# Side-chain changes in a minibinder against an ACB domain

The target is an ACB (acyl-CoA-binding) domain-containing protein from a bilaterian animal, possibly just one domain of it.

Target sequence: MTLTFDEAAEKVRKLKKTPPDEQMLELYSLYKQSTMGDNPNANPPSTLDVKGKQKFNAWKSRKGMSKEDAKKAYIAAAEKAIASIGCNP

Starting binder, 92 residues: SEIQEVRKELKSIFLSLLKMQPELRAEIESIREKLRKAGASEEAIQDAIKLHSIMSSAIENMMEIIMDILDKLGGEEGPEARHAYDENFMKE

In silico complex, binder last:
């Protein structure tokens, strides 16, 4: 069974627990690539913003992935998280 | 009930801590700039970076402990706090 992109995103917002950092970055980066395309800015976050740097670099690493391919990858990553963690109703 | 009030108070503290992260960054950046203008040593400037690192880690640890408590108490406040954290992470 395959979720739509919007259904996957909705269920991710309802995960029972916050996924581990690596999984959160995977979901974040694919979501950004799916909705915004390649990371457009040359302004990386402050070195003090550790999470922001991780997010910026994770999104940047998706450069060249089409929005459609990113959506498919996002759905797959979301389904894995849902299966392992579960969702609130 | 007393437990419902405790859950609400813990959620409020959690959200305040979440808001503190960018505010702390901004304050430490301001302090670093002022130290540079005043001609402070590189060691003093590096100590400001260390201060930020320690405070930021402490805030994360406090939020984690609050989530653990909320998970044990039940109710809607734990899930709501977790949602706010995840939304904050994803909004960039």

The target's site combines nonpolar helical residues, including V12, M24, L25 and Y28, with basic ones such as R13, K51 and K55. One loop contributes L15 to P19, and another presents S46, L48 and D49. The binder sets helix 3 against the region around target M24, while helices 1 and 2 gather around target L48.

All structures and binding outcomes here come from computational prediction, with nothing measured. Each step modifies the reference, meaning the best binder so far.

## Step 1: D86->I

D86->I, in helix 3, gives a large predicted gain and becomes the reference. The aspartate hydrogen-bonds to target T18 and touches M24, whereas isoleucine lies against target V12 and R13. This partly nonpolar surface probably takes a hydrocarbon more readily than a carboxylate, which is costly to strip of water. Elsewhere, binder D71 gains a salt bridge to target K17, and binder E87 loses one to target R13.

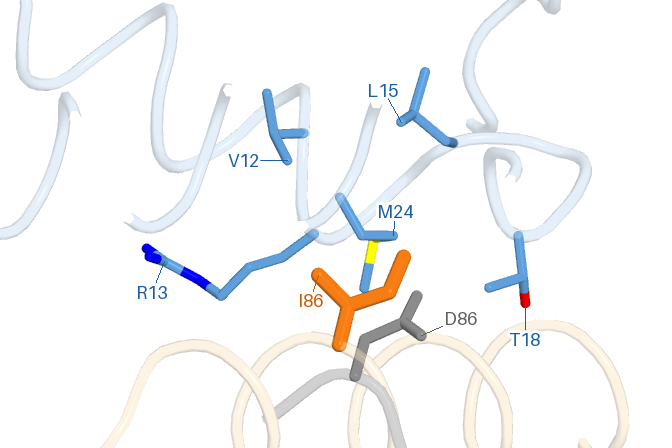
D86->I, with the old side chain gray, the new one orange, and target residues including V12, R13, T18 and M24 blue. These views use one predicted model apiece and draw its polar contacts as dashes; the discussion ignores those that don't recur across predictions.

## Step 2: H52->W/I86->E

With H52->W/I86->E, predicted binding is much weaker, and the pair is dropped. In helix 2, tryptophan keeps the histidine's contact with target L48 and adds a hydrogen bond to its backbone. Glutamate leaves target V12 and R13 for M24. Returning an acid to position 86 is the likelier cause, although the tryptophan may contribute.

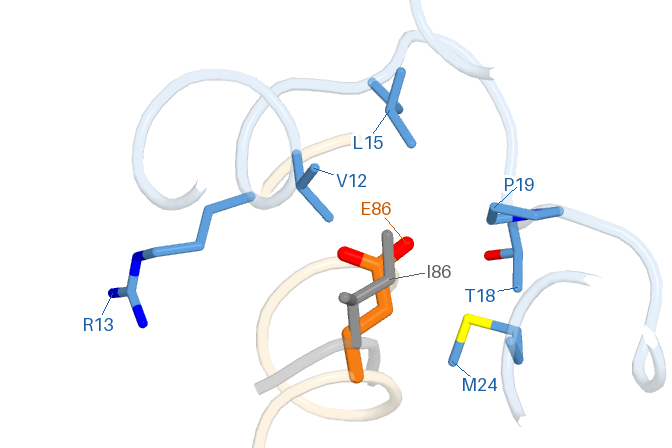
I86->E beside target V12, R13 and M24.

## Step 3: R25->N

R25->N, in helix 1, is predicted to be harmless, but the reference stays, as it does after any tie. The salt bridge to target D49 becomes a hydrogen bond, so a positive charge seems unnecessary here.

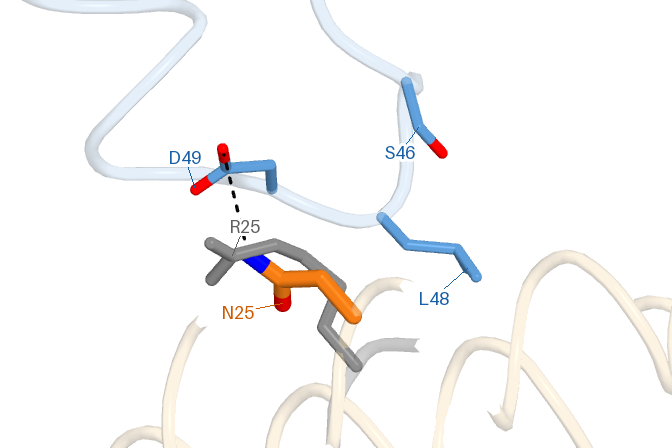
R25->N with target S46, L48 and D49.

## Step 4: R25->Y

R25->Y leaves predicted binding about the same. Tyrosine rests against target D49 without the arginine's salt bridge, again suggesting that the ion pair adds little.

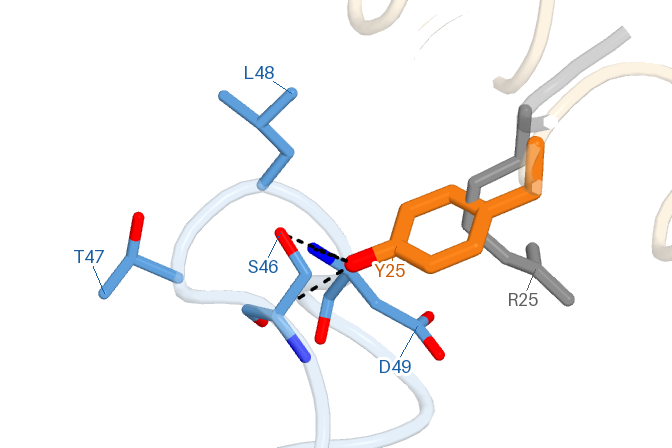
R25->Y beside target residues S46 to D49.

## Step 5: R32->W/I86->F

R32->W/I86->F brings no clear predicted gain or loss. In helix 1, tryptophan stays against target L48 but lacks the arginine's hydrogen bond to T47. Phenylalanine keeps target R13 and trades V12 for L15, T18, P19 and M24, while binder E60 loses its salt bridge to target K51. Position 86 appears to accept a larger hydrophobe, unless the two changes offset each other.

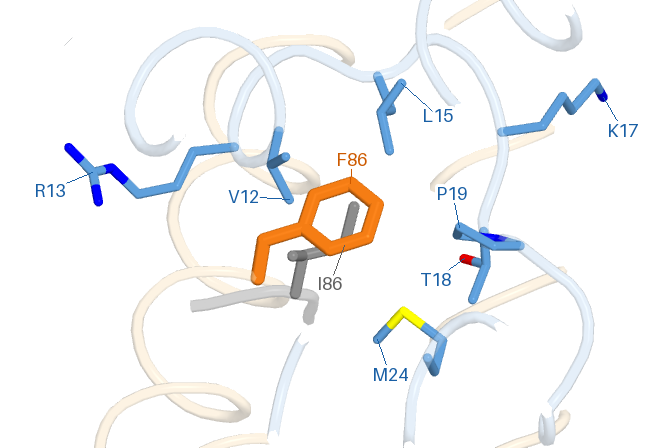
I86->F among target V12, R13, L15, T18, P19 and M24.

## Step 6: E60->R/H83->F

Predicted binding holds steady with E60->R/H83->F. Arginine in helix 2 gives up the salt bridge to target K51 and finds no lasting partner. In helix 3, phenylalanine retains the histidine's contact with target R13 and adds K14. Either the bridge is dispensable or the new ring compensates.

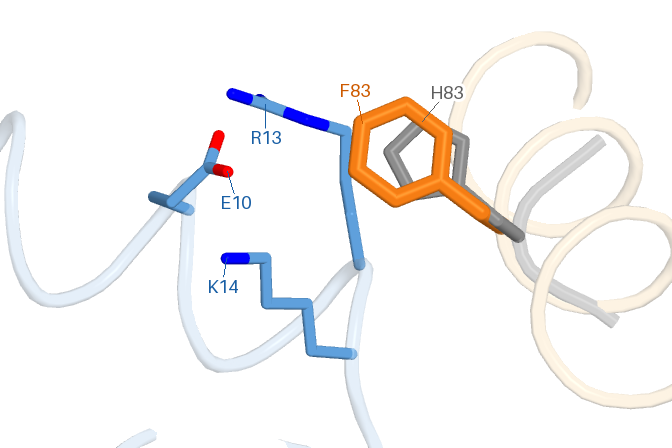
H83->F near target E10, R13 and K14.

## Step 7: R25->M

R25->M is predicted to be neutral. Methionine loses the link to target D49 and makes no persistent contact, which argues that position 25 carries little of the interface.

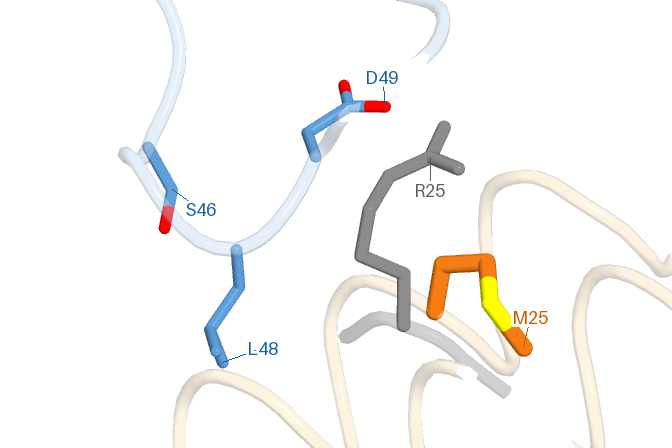
R25->M alongside target S46, L48 and D49.

## Step 8: H83->Y/E92->Y

H83->Y/E92->Y makes little difference to predicted binding. Y83 adds a hydrogen bond to target R13 and a contact with K14. At the binder's C terminus, where glutamate only grazes target Y28 and K32, the backbone of Y92 hydrogen-bonds to Y28. Losing the bridge from binder D71 to target K17 may cancel these additions.

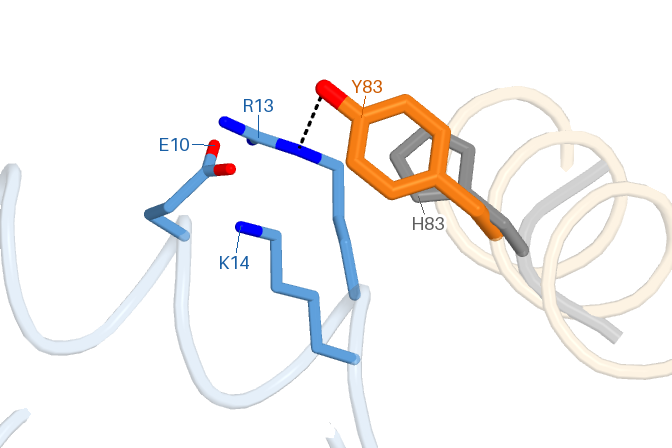
H83->Y with target E10, R13 and K14.

## Step 9: H83->K/E92->D

H83->K/E92->D is predicted to improve binding, and both changes are carried forward. Lysine touches target R13 as histidine does, the D92 backbone bonds to target Y28, and binder E87 regains its salt bridge to target R13. Y92 makes the same backbone bond without a net benefit, so that bond alone is an unconvincing explanation. Neither change can be credited separately.

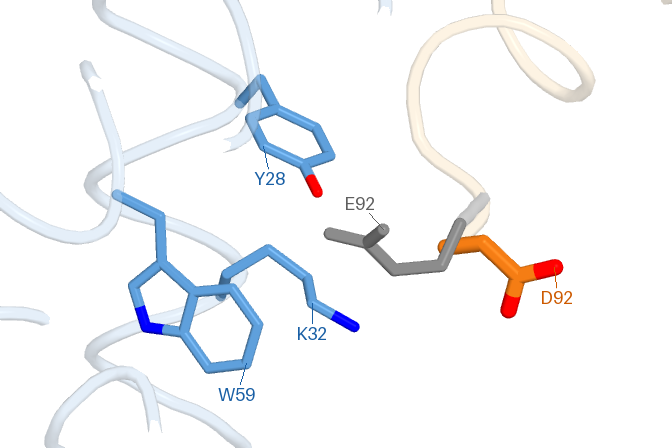
E92->D near target Y28, K32 and W59.

## Step 10: P79->Y

P79->Y, in helix 3, is predicted to be harmful, so proline stays. Tyrosine keeps the contact with target N88 and reaches K14, but binder R82 loses its hydrogen bond to target T18. Replacing a compact, rigid residue with a bulky ring may shift how the helix sits.

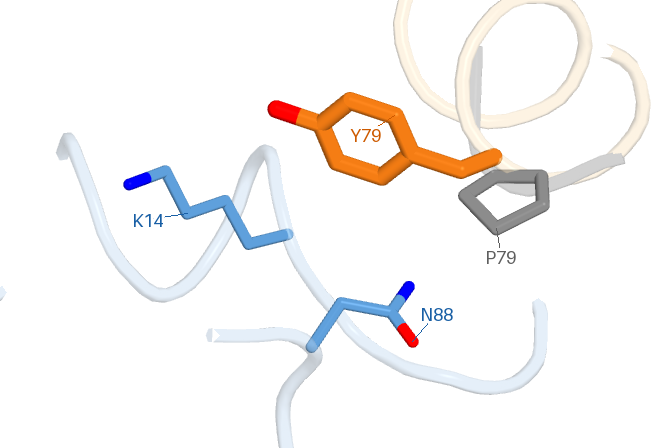
P79->Y beside target K14 and N88.

## Step 11: Y85->A/D92->T

For Y85->A/D92->T, predicted binding roughly matches the reference. Alanine in helix 3 gives up the tyrosine's contact with target T18, and position 92 swaps its backbone bond to target Y28 for a hydrogen bond to K55. Binder R82 again loses its bond to target T18, so that loss need not be decisive.

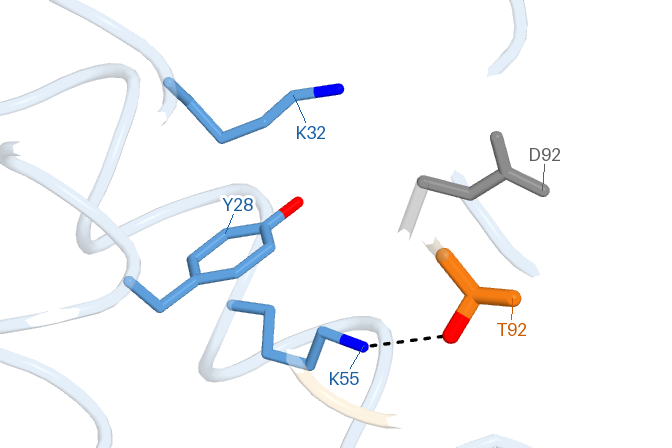
D92->T with target Y28, K32 and K55.

## Step 12: I49->Y/E60->Y

I49->Y/E60->Y, both in helix 2, produces a predicted loss and is set aside. Y49 keeps the isoleucine's contact with target L48 and bonds to the T47 backbone. Y60 leans on target K51, which glutamate only brushes in this reference. Other contacts rearrange: binder K83 gains a bridge to target E10, binder E87 loses its bridge to target R13, and binder F89 leaves target L25. The two rings may be unsettling the wider fit.

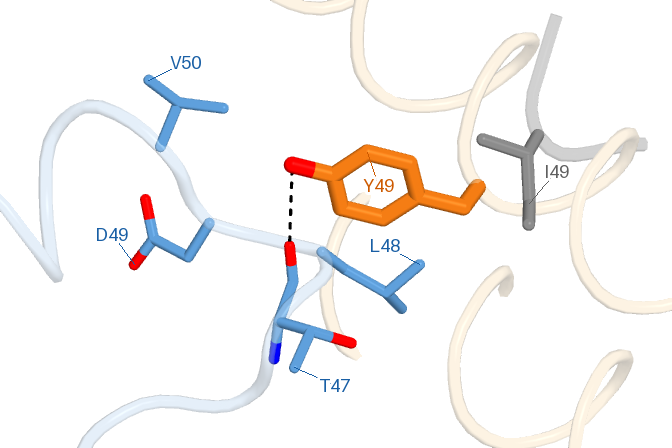
I49->Y beside target residues T47 to V50.

## Step 13: R32->L/R82->H

Predicted binding is stronger with R32->L/R82->H, which becomes the reference. Leucine gives up the hydrogen bond to target T47 but offers L48 a nonpolar partner. In helix 3, histidine stays against target K16 and K17 and bonded to T18, exchanging a hydrogen bond to the K16 backbone for one to the T18 backbone. Removing positive charge beside two lysines could help, as could the leucine pairing, but their effects are not separated.

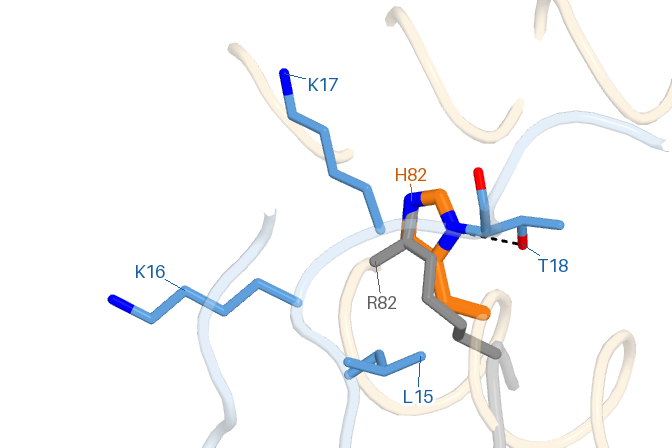
R82->H along target residues L15 to T18.

## Step 14: E60->W/Y85->H

E60->W/Y85->H is predicted to impair binding and is not kept. Tryptophan touches target K51 without the salt bridge. Histidine retains target T18 but loses the tyrosine's contact with M24 and hydrogen bond to K51. Depriving that lysine of both polar partners at once may explain the result.

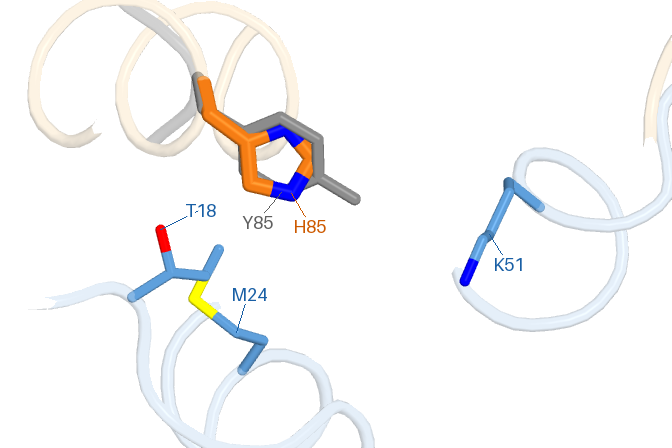
Y85->H with target T18, M24 and K51.

## Step 15: M67->T

M67->T, in helix 2, has essentially no predicted effect, and the reference stands. Methionine only skims target T18 and threonine makes no regular contact, as befits a peripheral position.

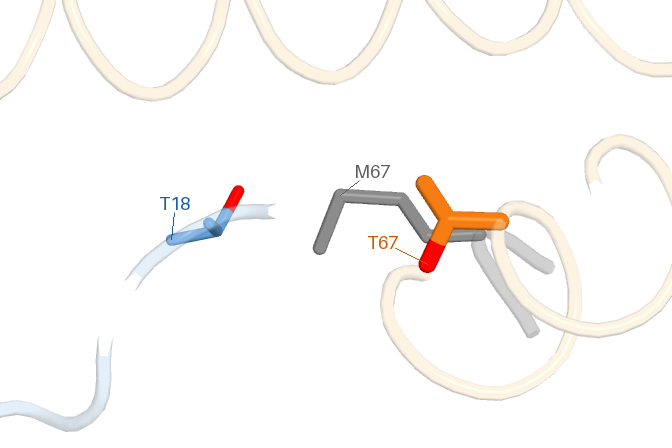
M67->T near target T18.

## Step 16: E60->M/E87->K

E60->M/E87->K weakens predicted binding and is dropped. Methionine loses the salt bridge and scarcely reaches target K51. Lysine in helix 3 loses the glutamate's contact with target R13, and binder P79 parts from target N88. Removing two acids that face basic residues plausibly worsens the charge match.

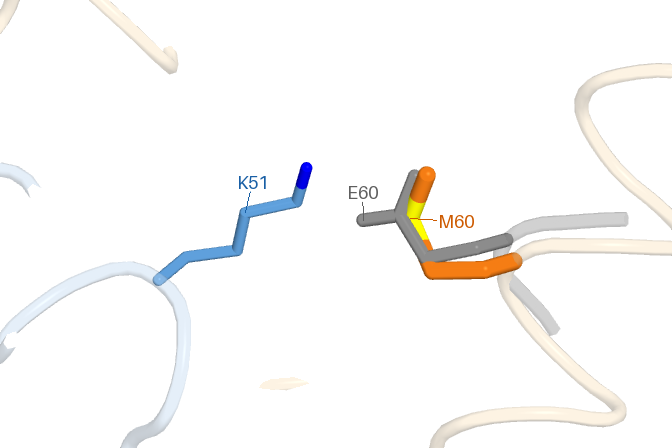
E60->M beside target K51.

## The resulting design

The best design overall carries R32->L/R82->H/H83->K/D86->I/E92->D. Its predicted binding is much stronger than the starting binder's, and its interface is modelled with confidence.

Final sequence: SEIQEVRKELKSIFLSLLKMQPELRAEIESILEKLRKAGASEEAIQDAIKLHSIMSSAIENMMEIIMDILDKLGGEEGPEAHKAYIENFMKD

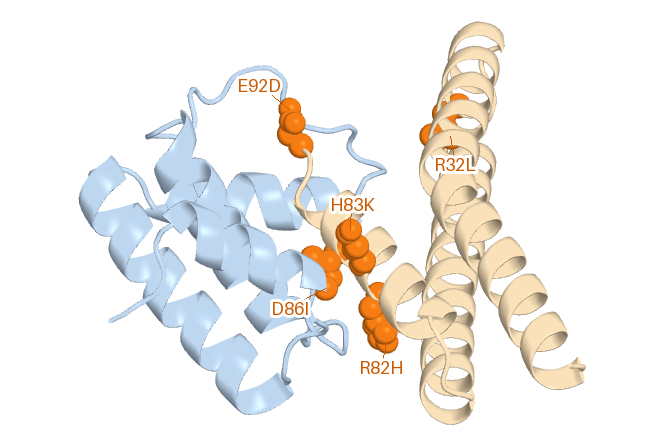
The whole final complex, with the target pale blue, the binder pale orange and side chains that differ from the start as orange spheres.

## What this target wants

The predictions most clearly favor a hydrophobe at binder position 86, where isoleucine ends up against target V12, P19 and M24. Binder F89 and M90 extend that nonpolar face over target M24, L25, L27 and Y28, though neither is varied. In a second patch, binder I28, L32, I49 and H52 surround target L48.

Paired changes favor leucine at 32 with a hydrogen-bonding histidine at 82, and lysine at 83 with aspartate at 92. The models also lean toward keeping polar partners for the target's basic residues: binder E60 and Y85 for K51, and binder E87 for R13. Binder positions 25 and 67 tolerate the replacements tried.

The predictions argue against an acid at 86 and tyrosine at 79. Aromatic or nonpolar residues at 60 also look unfavorable, but that evidence comes only from pairs, and a pair containing arginine there is tolerated.